The target is L-threonylcarbamoyladenylate synthase, an enzyme that makes a precursor for tRNA modification, and the binder is a 68-residue miniprotein.

Target sequence: MEKKKESHNSSASRDARQKNTNYDSDIRQACDVMRKGGVILYPTDTVWGIGCDATNEAAVKRVYEIKRRADSKSLLLLVDSEAKVSLYVKDVPDVAWDLIELSEKPLTIIYDQSRNLAPNVVAADGSVGIRVTREDFSRQLCYRFGKAIVSTSANISGEPTPQTFSEISPEILEAVDYVVGCRRKEKKGAKPSSILRLSSKGEIQIIRE

Starting binder: MLKLVLLVSGFSDGNHVFSFPAEEFEEFKALFELVKKLYEKRGFSFTAKYVKDDDGNYKAYIYISEKN

Predicted complex (target, then binder):
């Protein structure tokens, strides 16, 4: 049941326990910035990320520059549903749907045969890492933006990954075009993401650095 | 980069041994539990046994067999 159950019928309909995390202002501003080719800093189902329109080559280039990351390395993408994976990956193996459904933790799958993405966001072999987020803010952001959003950790390449908003350096904060206002006070460290590579033949590879 | 390949498109019996640093134990355990769920959904048993070695690594002994 969708928002139609939030009727404003007189006093009898009120829900005193409204879980109002009003993200609408942040989502509108983040989407506006990204649609203009800008870069955002936003919370996700893992750590805070630097993000942009994954189909915009110039925006992706800015993300690499901010991170001082070689653009020969790929970036990870967020989408709000498994249905959107097919927009960016040709011939998704059936096991991908099972893996996404069965995973209890954030899961990034690296797929072969990427499509409809900026050429500088994918790996040289055409592969791309995609995570389906279930976290409320990033899910709504991806839904409203309508396209895959880049997600990379909010640090200069080679430096430790910030676990909370307060650990993000001023350099990163000053370099992006919009810093999302919500969830800045969270103190718990993020849960790690699992990463698997999935070939077009349905081979699962567990990759370790 | 180290790769560990489990073939799922042709689900089959198998025994595998994987070695990884002890500090990565929780990450690998989570991955193996996910792959276990996948195999079980497809009618296989998937058992992982972990043994810490002298070099500060874990070995995961993976046993996969078809149920029935």
């Amino acid at each position: 049941m969708e928002k139609k159950k939030e009727s404003h019928n007189s006093s009898a309909s009120r829900d005193a326990r409204q879980k109002n995390t009003n993200y609408d202002s942040d989502i509108r501003q983040a989407c506006d910035v990204m649609r203009k080719g800008g870069v955002i800093l936003y919370p996700t189902d893992t750590v805070w990320g630097i993000g942009c329109d994954a189909t915009n080559e110039a925006a992706v280039k800015r993300v690499y520059e901010i991170k001082r990351r070689a653009d020969s390395k790929s970036l990870l993408l967020l989408v709000d549903s498994e249905a959107k994976v097919s927009l960016y990956v040709k011939d998704v193996p059936d096991v991908a749907w099972d893996l996404i459904e069965l995973s209890e933790k954030p899961l990034t799958i690296i797929y072969d045969q990427s499509r409809n993405l900026a050429p500088n966001v994918v790996a040289a072999d055409g592969s791309v890492g995609i995570r389906v987020t279930r976290e409320d803010f990033s899910r709504q952001l991806c839904y409203r933006f309508g396209k895959a959003i880049v997600s990379t950790s909010a640090n200069i390449s080679g430096e430790p990954t910030p676990q909370t908003f307060s650990e993000i350096s001023p350099e990163i904060l000053e370099a992006v075009d919009y810093v999302v206002g919500c969830r800045r006070k969270e103190k718990k460290g993020a849960k790690p993401s699992s990463i698997l590579r999935l070939s077009s033949k349905g081979e699962i590879q567990i990759i370790r650095e | 980069m180290l790769k560990l390949v489990l073939l799922v498109s042709g689900f089959s019996d198998g025994n595998h041994v994987f070695s990884f640093p002890a500090e990565e134990f929780e990450e690998f355990k989570a991955l193996f539990e996910l792959v276990k769920k996948l195999y079980e959904k497809r009618g296989f048993s998937f058992t992982a046994k972990y043994v810490k070695d002298d070099d500060g690594n874990y070995k995961a002994y993976i046993y996969i067999s078809e149920k029935n």

The site comprises a target strand running from E203 to R208 and a nearby helix bearing V95, D98, L99 and L102. The binder's first strand pairs with the target strand through backbone hydrogen bonds, while its helix lies against both elements. Residues numbered up to 68 below belong to the binder, and higher numbers to the target. All structures and effects on binding are computed, not measured. Each mutant is built on and compared with the baseline, the best design up to that point.

P21F/F28T/L34S alters a loop proline with no steady target contact and two helix residues: F28, resting on I206 and R208, and L34, resting on L99, L102, S103 and L107. It is predicted to impair binding severely. The binder adopts a different pose, in which F21, T28 and S34 only graze R208, L196 and L102, respectively. Small polar side chains probably cannot cover these largely hydrophobic patches.

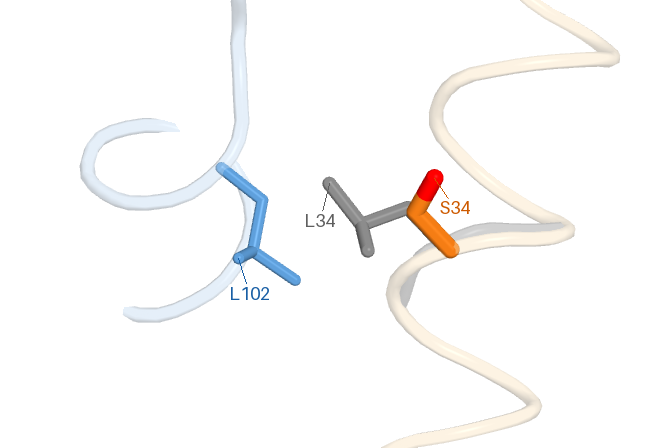
L34S near target L102, with the old binder laid onto the new pose; the old side chain is gray, the new one orange and target residues blue. The close-ups each come from a single predicted structure, whose polar contacts are dashed; the text goes by what most predictions agree on, which may be fewer bonds.

In L6E/S19D/L38Y, the affected residues are L6, whose backbone bonds to I204, S19, which has no stable contact, and L38, which lies against D98 and L99. The calculation strongly disfavors this mutant and yields no reliable pose. A charge in the pairing strand or a bulky ring against the target helix could each be responsible.

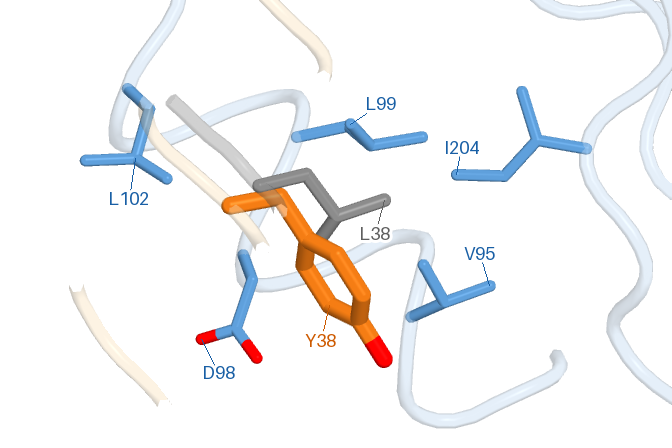
L38Y with target V95, D98, L99, L102 and I204.

L4M/E27N/R42K changes L4, which bonds to and rests on I206, E27, which brushes P192, and R42, which forms a salt bridge with D98. The modelled interface deteriorates. M4 keeps the leucine's contacts and N27 skims S193 and S194, but K42 hardly reaches D98. Losing that bridge is a plausible cause, although binder E24 gains one with R208.

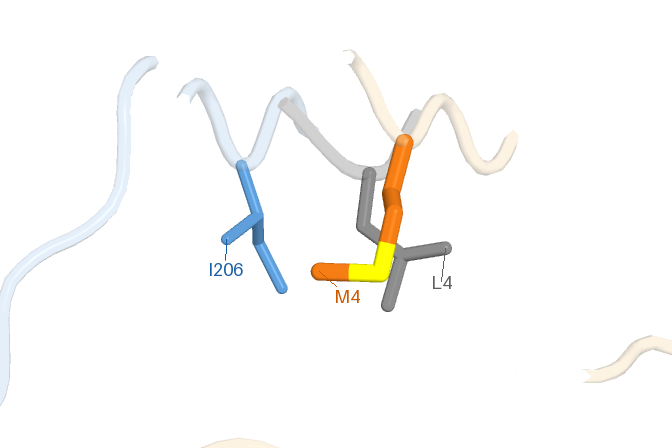
L4M beside target I206.

L2N/L7K replaces L2, which touches R208 and bonds to its backbone, and L7, which touches E203. It is predicted to improve binding and becomes the baseline. N2 retains the backbone bond, K7 still meets E203, and binder K3, V5 and F18 gain contacts along the target strand. Polar side chains may suit these charged neighbors better than leucine does.

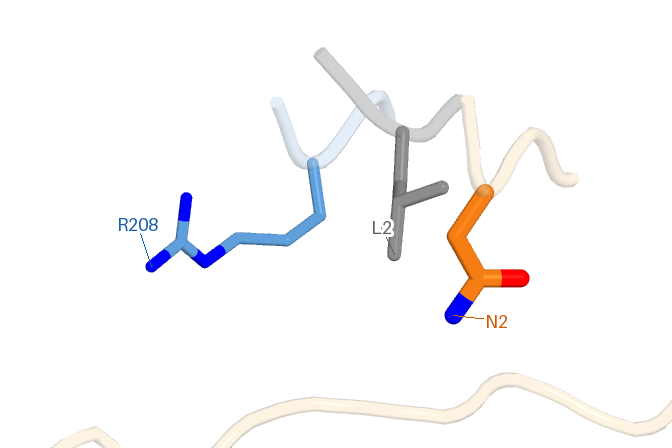
L2N beside target R208.

L6A/E24M/L38Q involves the strand-pairing L6, the salt bridge from E24 to R208, and L38, now seated among V95, D98, L99 and L102. The combination is predicted to be highly damaging, and the binder cannot be placed with confidence. It removes both a charge pair and hydrophobic bulk, whose effects cannot be separated.

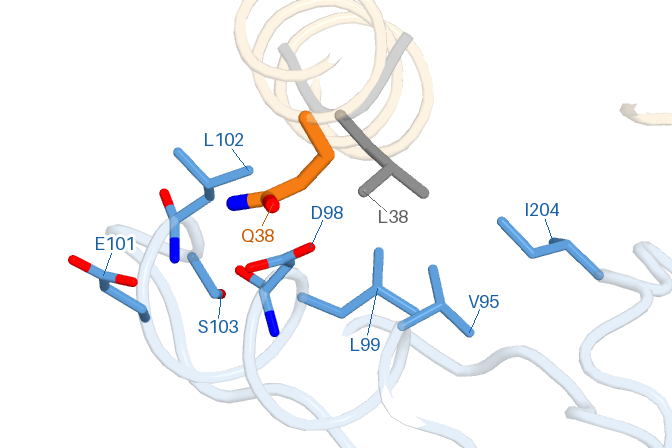
L38Q with target V95, D98, L99, E101, L102, S103 and I204, the mutant laid onto the earlier design's pose.

L6F/V8S/V35Y varies L6 together with V8, which contacts V95 and I204, and V35, which lightly touches I206. It is predicted to destabilize the complex greatly. Y35 lies against I204 and I206, but S8 has no steady contact, and the backbone bonds from positions 4 and 6 disappear. The added rings may push the paired strands apart.

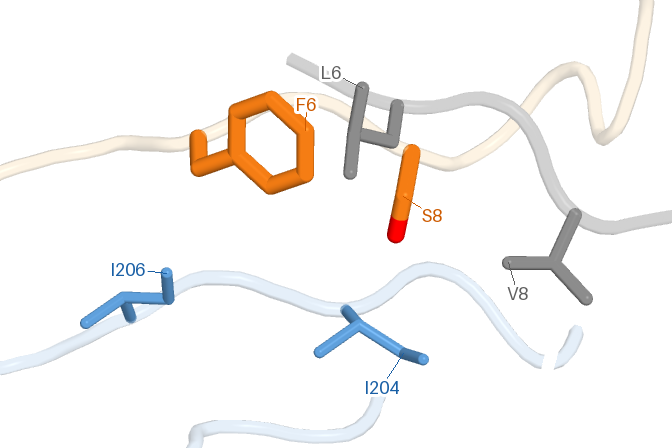
L6F and V8S near target I204 and I206, with the old binder laid onto the new pose.

K3A/V8S/F32L repeats the V8 substitution while changing K3, which rests on Q205, and F32, which rests on I206. Predicted binding is essentially unchanged, and the baseline stays. A3 contacts I207, L32 only grazes I206, and S8 keeps the valine's contacts while hydrogen bonding to G202. Serine can thus be accommodated here, which points to L6F or V35Y as the problem in the preceding mutant.

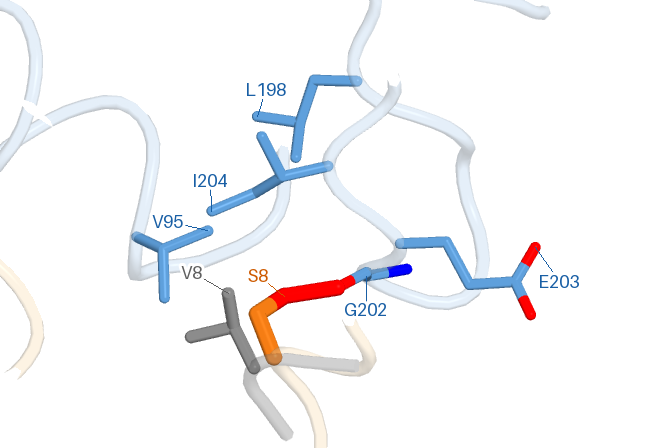
V8S with target V95, L198, G202, E203 and I204.

V35A/R42Q modifies the light contact of V35 with I206 and the salt bridge of R42 with D98. The modelled interface deteriorates sharply. Neither new residue holds a steady target contact, suggesting that the shorter side chains leave this end of the binder helix poorly anchored.

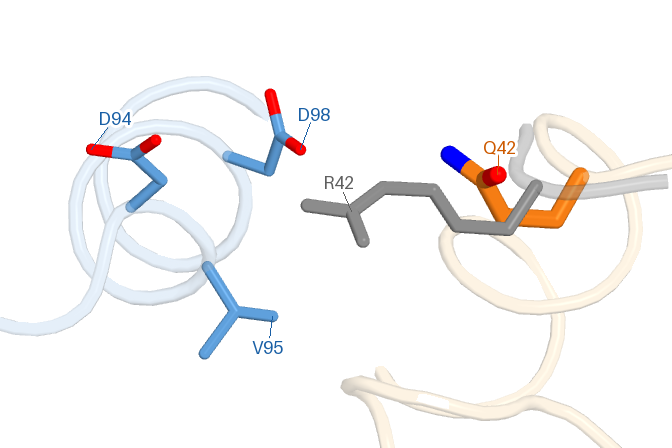
R42Q with target D94, V95 and D98.

L6V/S9Q pairs another substitution of L6 with one of S9, which in the starting design hydrogen bonds to the backbone of K201. It is strongly disfavored by the calculation. V6 preserves the bond to I204, but Q9 has no stable partner, and binder K3 and F18 lose contacts with the target strand. Losing the serine bond may matter, as may a role for leucine in supporting the binder's own fold.

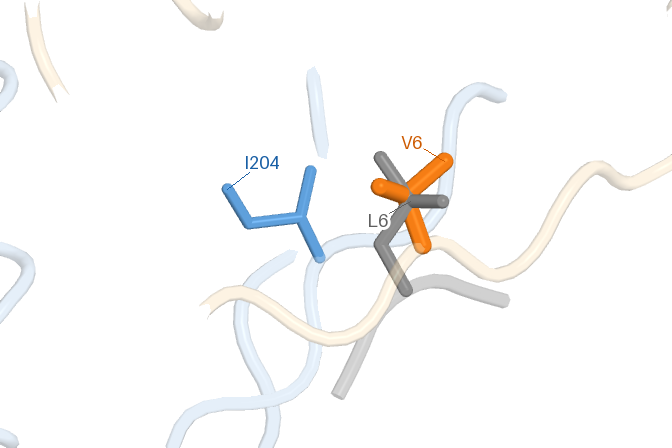
L6V beside target I204.

K3I/F44H exchanges K3, next to Q205, and F44, which has no steady target contact. It is predicted to be tolerated without benefit and is not retained. I3 contacts I207, H44 remains uninvolved, and binder K7 forms a salt bridge with E203. Position 3 appears permissive, having also accepted alanine.

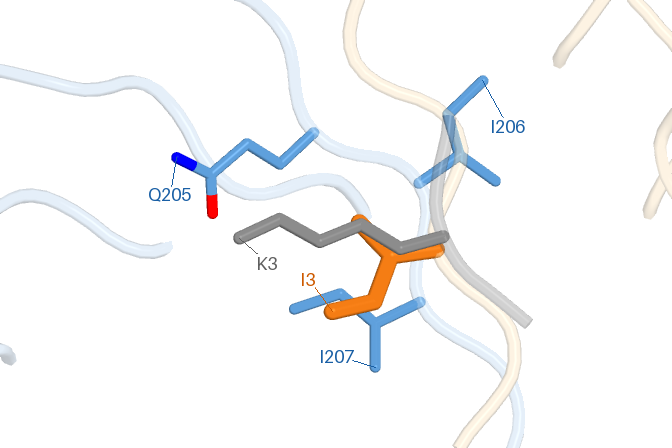
K3I with target Q205, I206 and I207.

E24M/L34A/L38F changes the partner of R208 and both leucines that face L99 and L102. It is predicted to impair binding heavily, and no dependable pose emerges. Aromatic and polar replacements of L38 have now all accompanied large predicted losses, as have both smaller replacements of L34. This suggests a close fit for leucine, though other substitutions were always present.

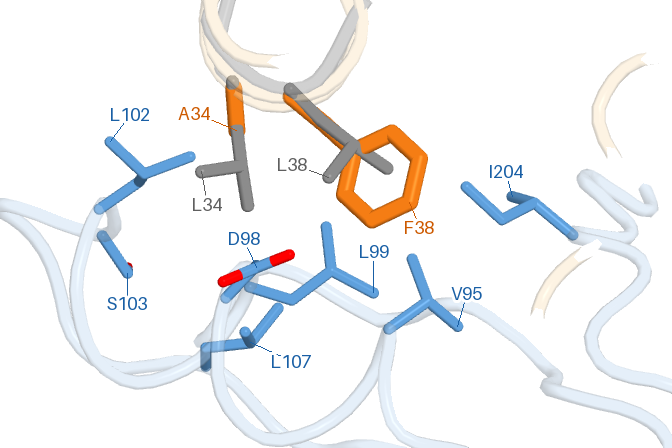
L38F and L34A with target V95, D98, L99, L102, S103, L107 and I204, the mutant laid onto the earlier design's pose.

A30D/L31I/R42Y alters A30, which skims K105 and S194, L31, which lies on L196 and I206, and R42, the partner of D98. The modelled interface improves, and this mutant becomes the baseline. D30 forms a salt bridge with K105, I31 keeps the I206 contact, and Y42 both rests on and hydrogen bonds to D98, although binder V8 loses its contacts. The new charge pair may contribute, and position 42 apparently needs no positive charge if it can still bond to D98.

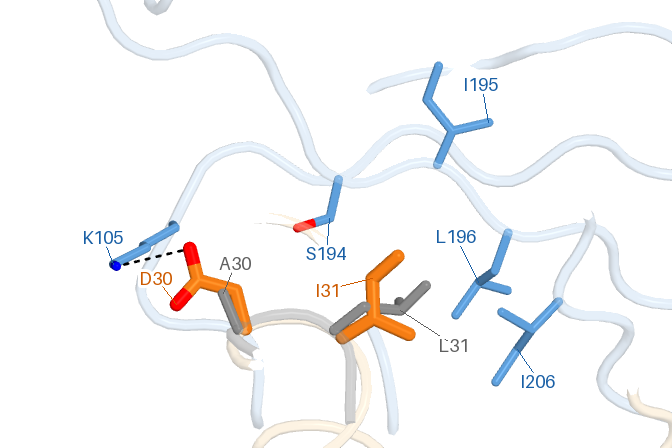
L31I and A30D with target K105, S194, I195, L196 and I206.

F18E/Y42F acts on F18, which covers I206 and R208, and on the tyrosine bonded to D98. The calculation disfavors it by a wide margin. F42 still touches D98 but lacks the hydroxyl for a hydrogen bond, E18 has no steady contact, and the backbone bond from N2 to R208 is lost. Either the missing hydroxyl or the missing ring at position 18 could account for the result.

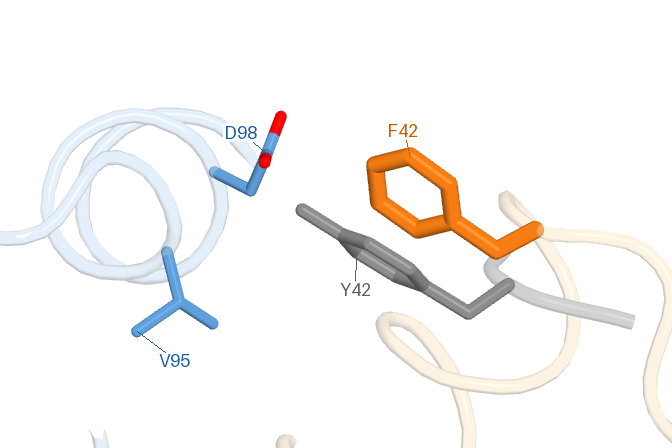
Y42F with target V95 and D98.

L6Y/K7L/K37V changes L6, its neighbor K7, which touches E203 and bonds to the backbone of K201, and K37, which rests on L102 and forms a salt bridge with E104. It is predicted to destabilize the complex substantially. The pose shifts: L7 takes over the backbone bond to I204, Y6 meets Q205, and positions 2 and 4 lose their backbone bonds. V37 keeps only the L102 contact. A slipped strand register is a likely cause.

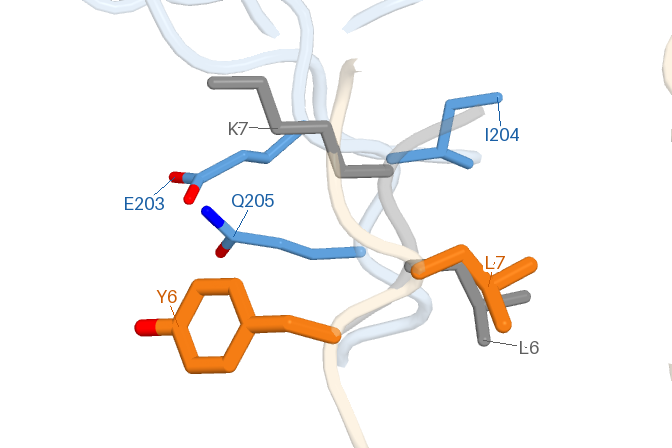
L6Y and K7L with target E203, I204 and Q205, the old binder laid onto the new pose.

N15E/S19V/K67L concerns residues with no steady target contact, apart from a glancing one between S19 and R208. The calculation is about neutral, and the baseline is kept. The new residues are equally detached, which probably explains the lack of effect.

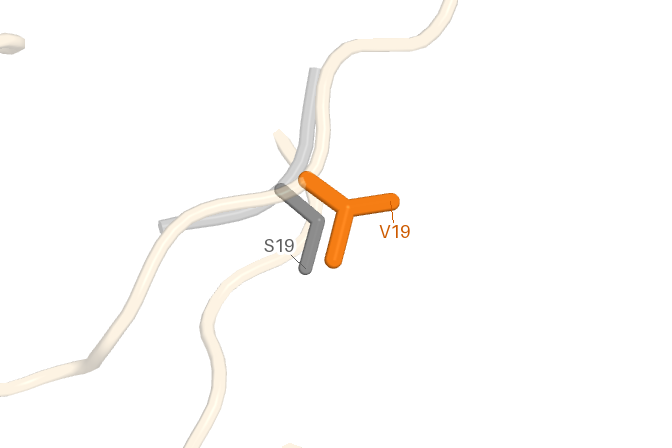
S19V, with no target residue close enough to be drawn.

P21K/F28M/Y39F replaces P21, now touching R208, F28, resting on I206 and R208, and Y39, which has no stable target contact. It is predicted to be advantageous and is carried forward. M28 retains the phenylalanine's contacts, K21 and F39 make no steady ones, and binder E27 gains a salt bridge with R208. Methionine seems to supply the hydrophobic reach that threonine lacked, but the contacts do not reveal which substitution drives the gain.

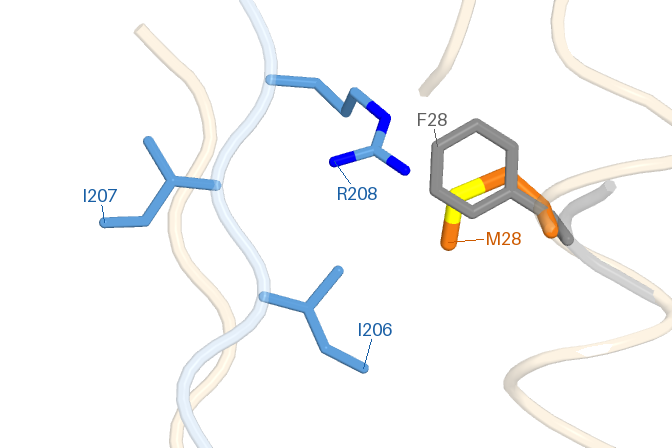
F28M with target I206, I207 and R208.

This mutant is the best design overall. It carries L2N/L7K/P21K/F28M/A30D/L31I/Y39F/R42Y relative to the start, has a confidently modelled interface, and is predicted to bind far better.

Final binder: MNKLVLKVSGFSDGNHVFSFKAEEFEEMKDIFELVKKLFEKYGFSFTAKYVKDDDGNYKAYIYISEKN

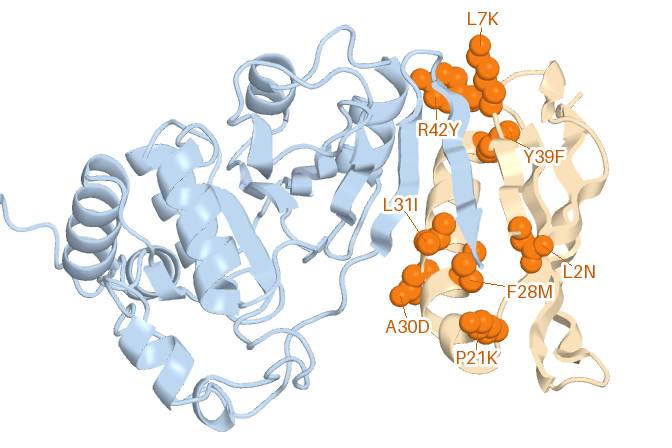
The final complex, with the target pale blue, the binder pale orange and side chains that differ from the start as orange spheres.

The predictions favor a binder whose positions 2, 4 and 6 pair in register with the backbones of target R208, I206 and I204. Target I206 calls for hydrophobic cover, supplied by L4, F18, M28, I31 and F32, and the patch around L99 and L102 suits leucines at 34 and 38. Around this core, the favored design matches the target's charges: E24 and E27 meet R208, D30 meets K105, K37 meets E104, and K41 meets D98 and E101. Position 42 does best with a long hydrogen-bond donor that reaches D98, such as tyrosine or arginine, while positions 3, 15, 19, 44 and 67 appear permissive.

Because substitutions were always combined, the cautions are inferences. The predictions argue against replacing L6, L34 or L38, placing a small polar residue at 28, removing the F18 ring or the E24 charge, and giving up the bond from position 42 to D98.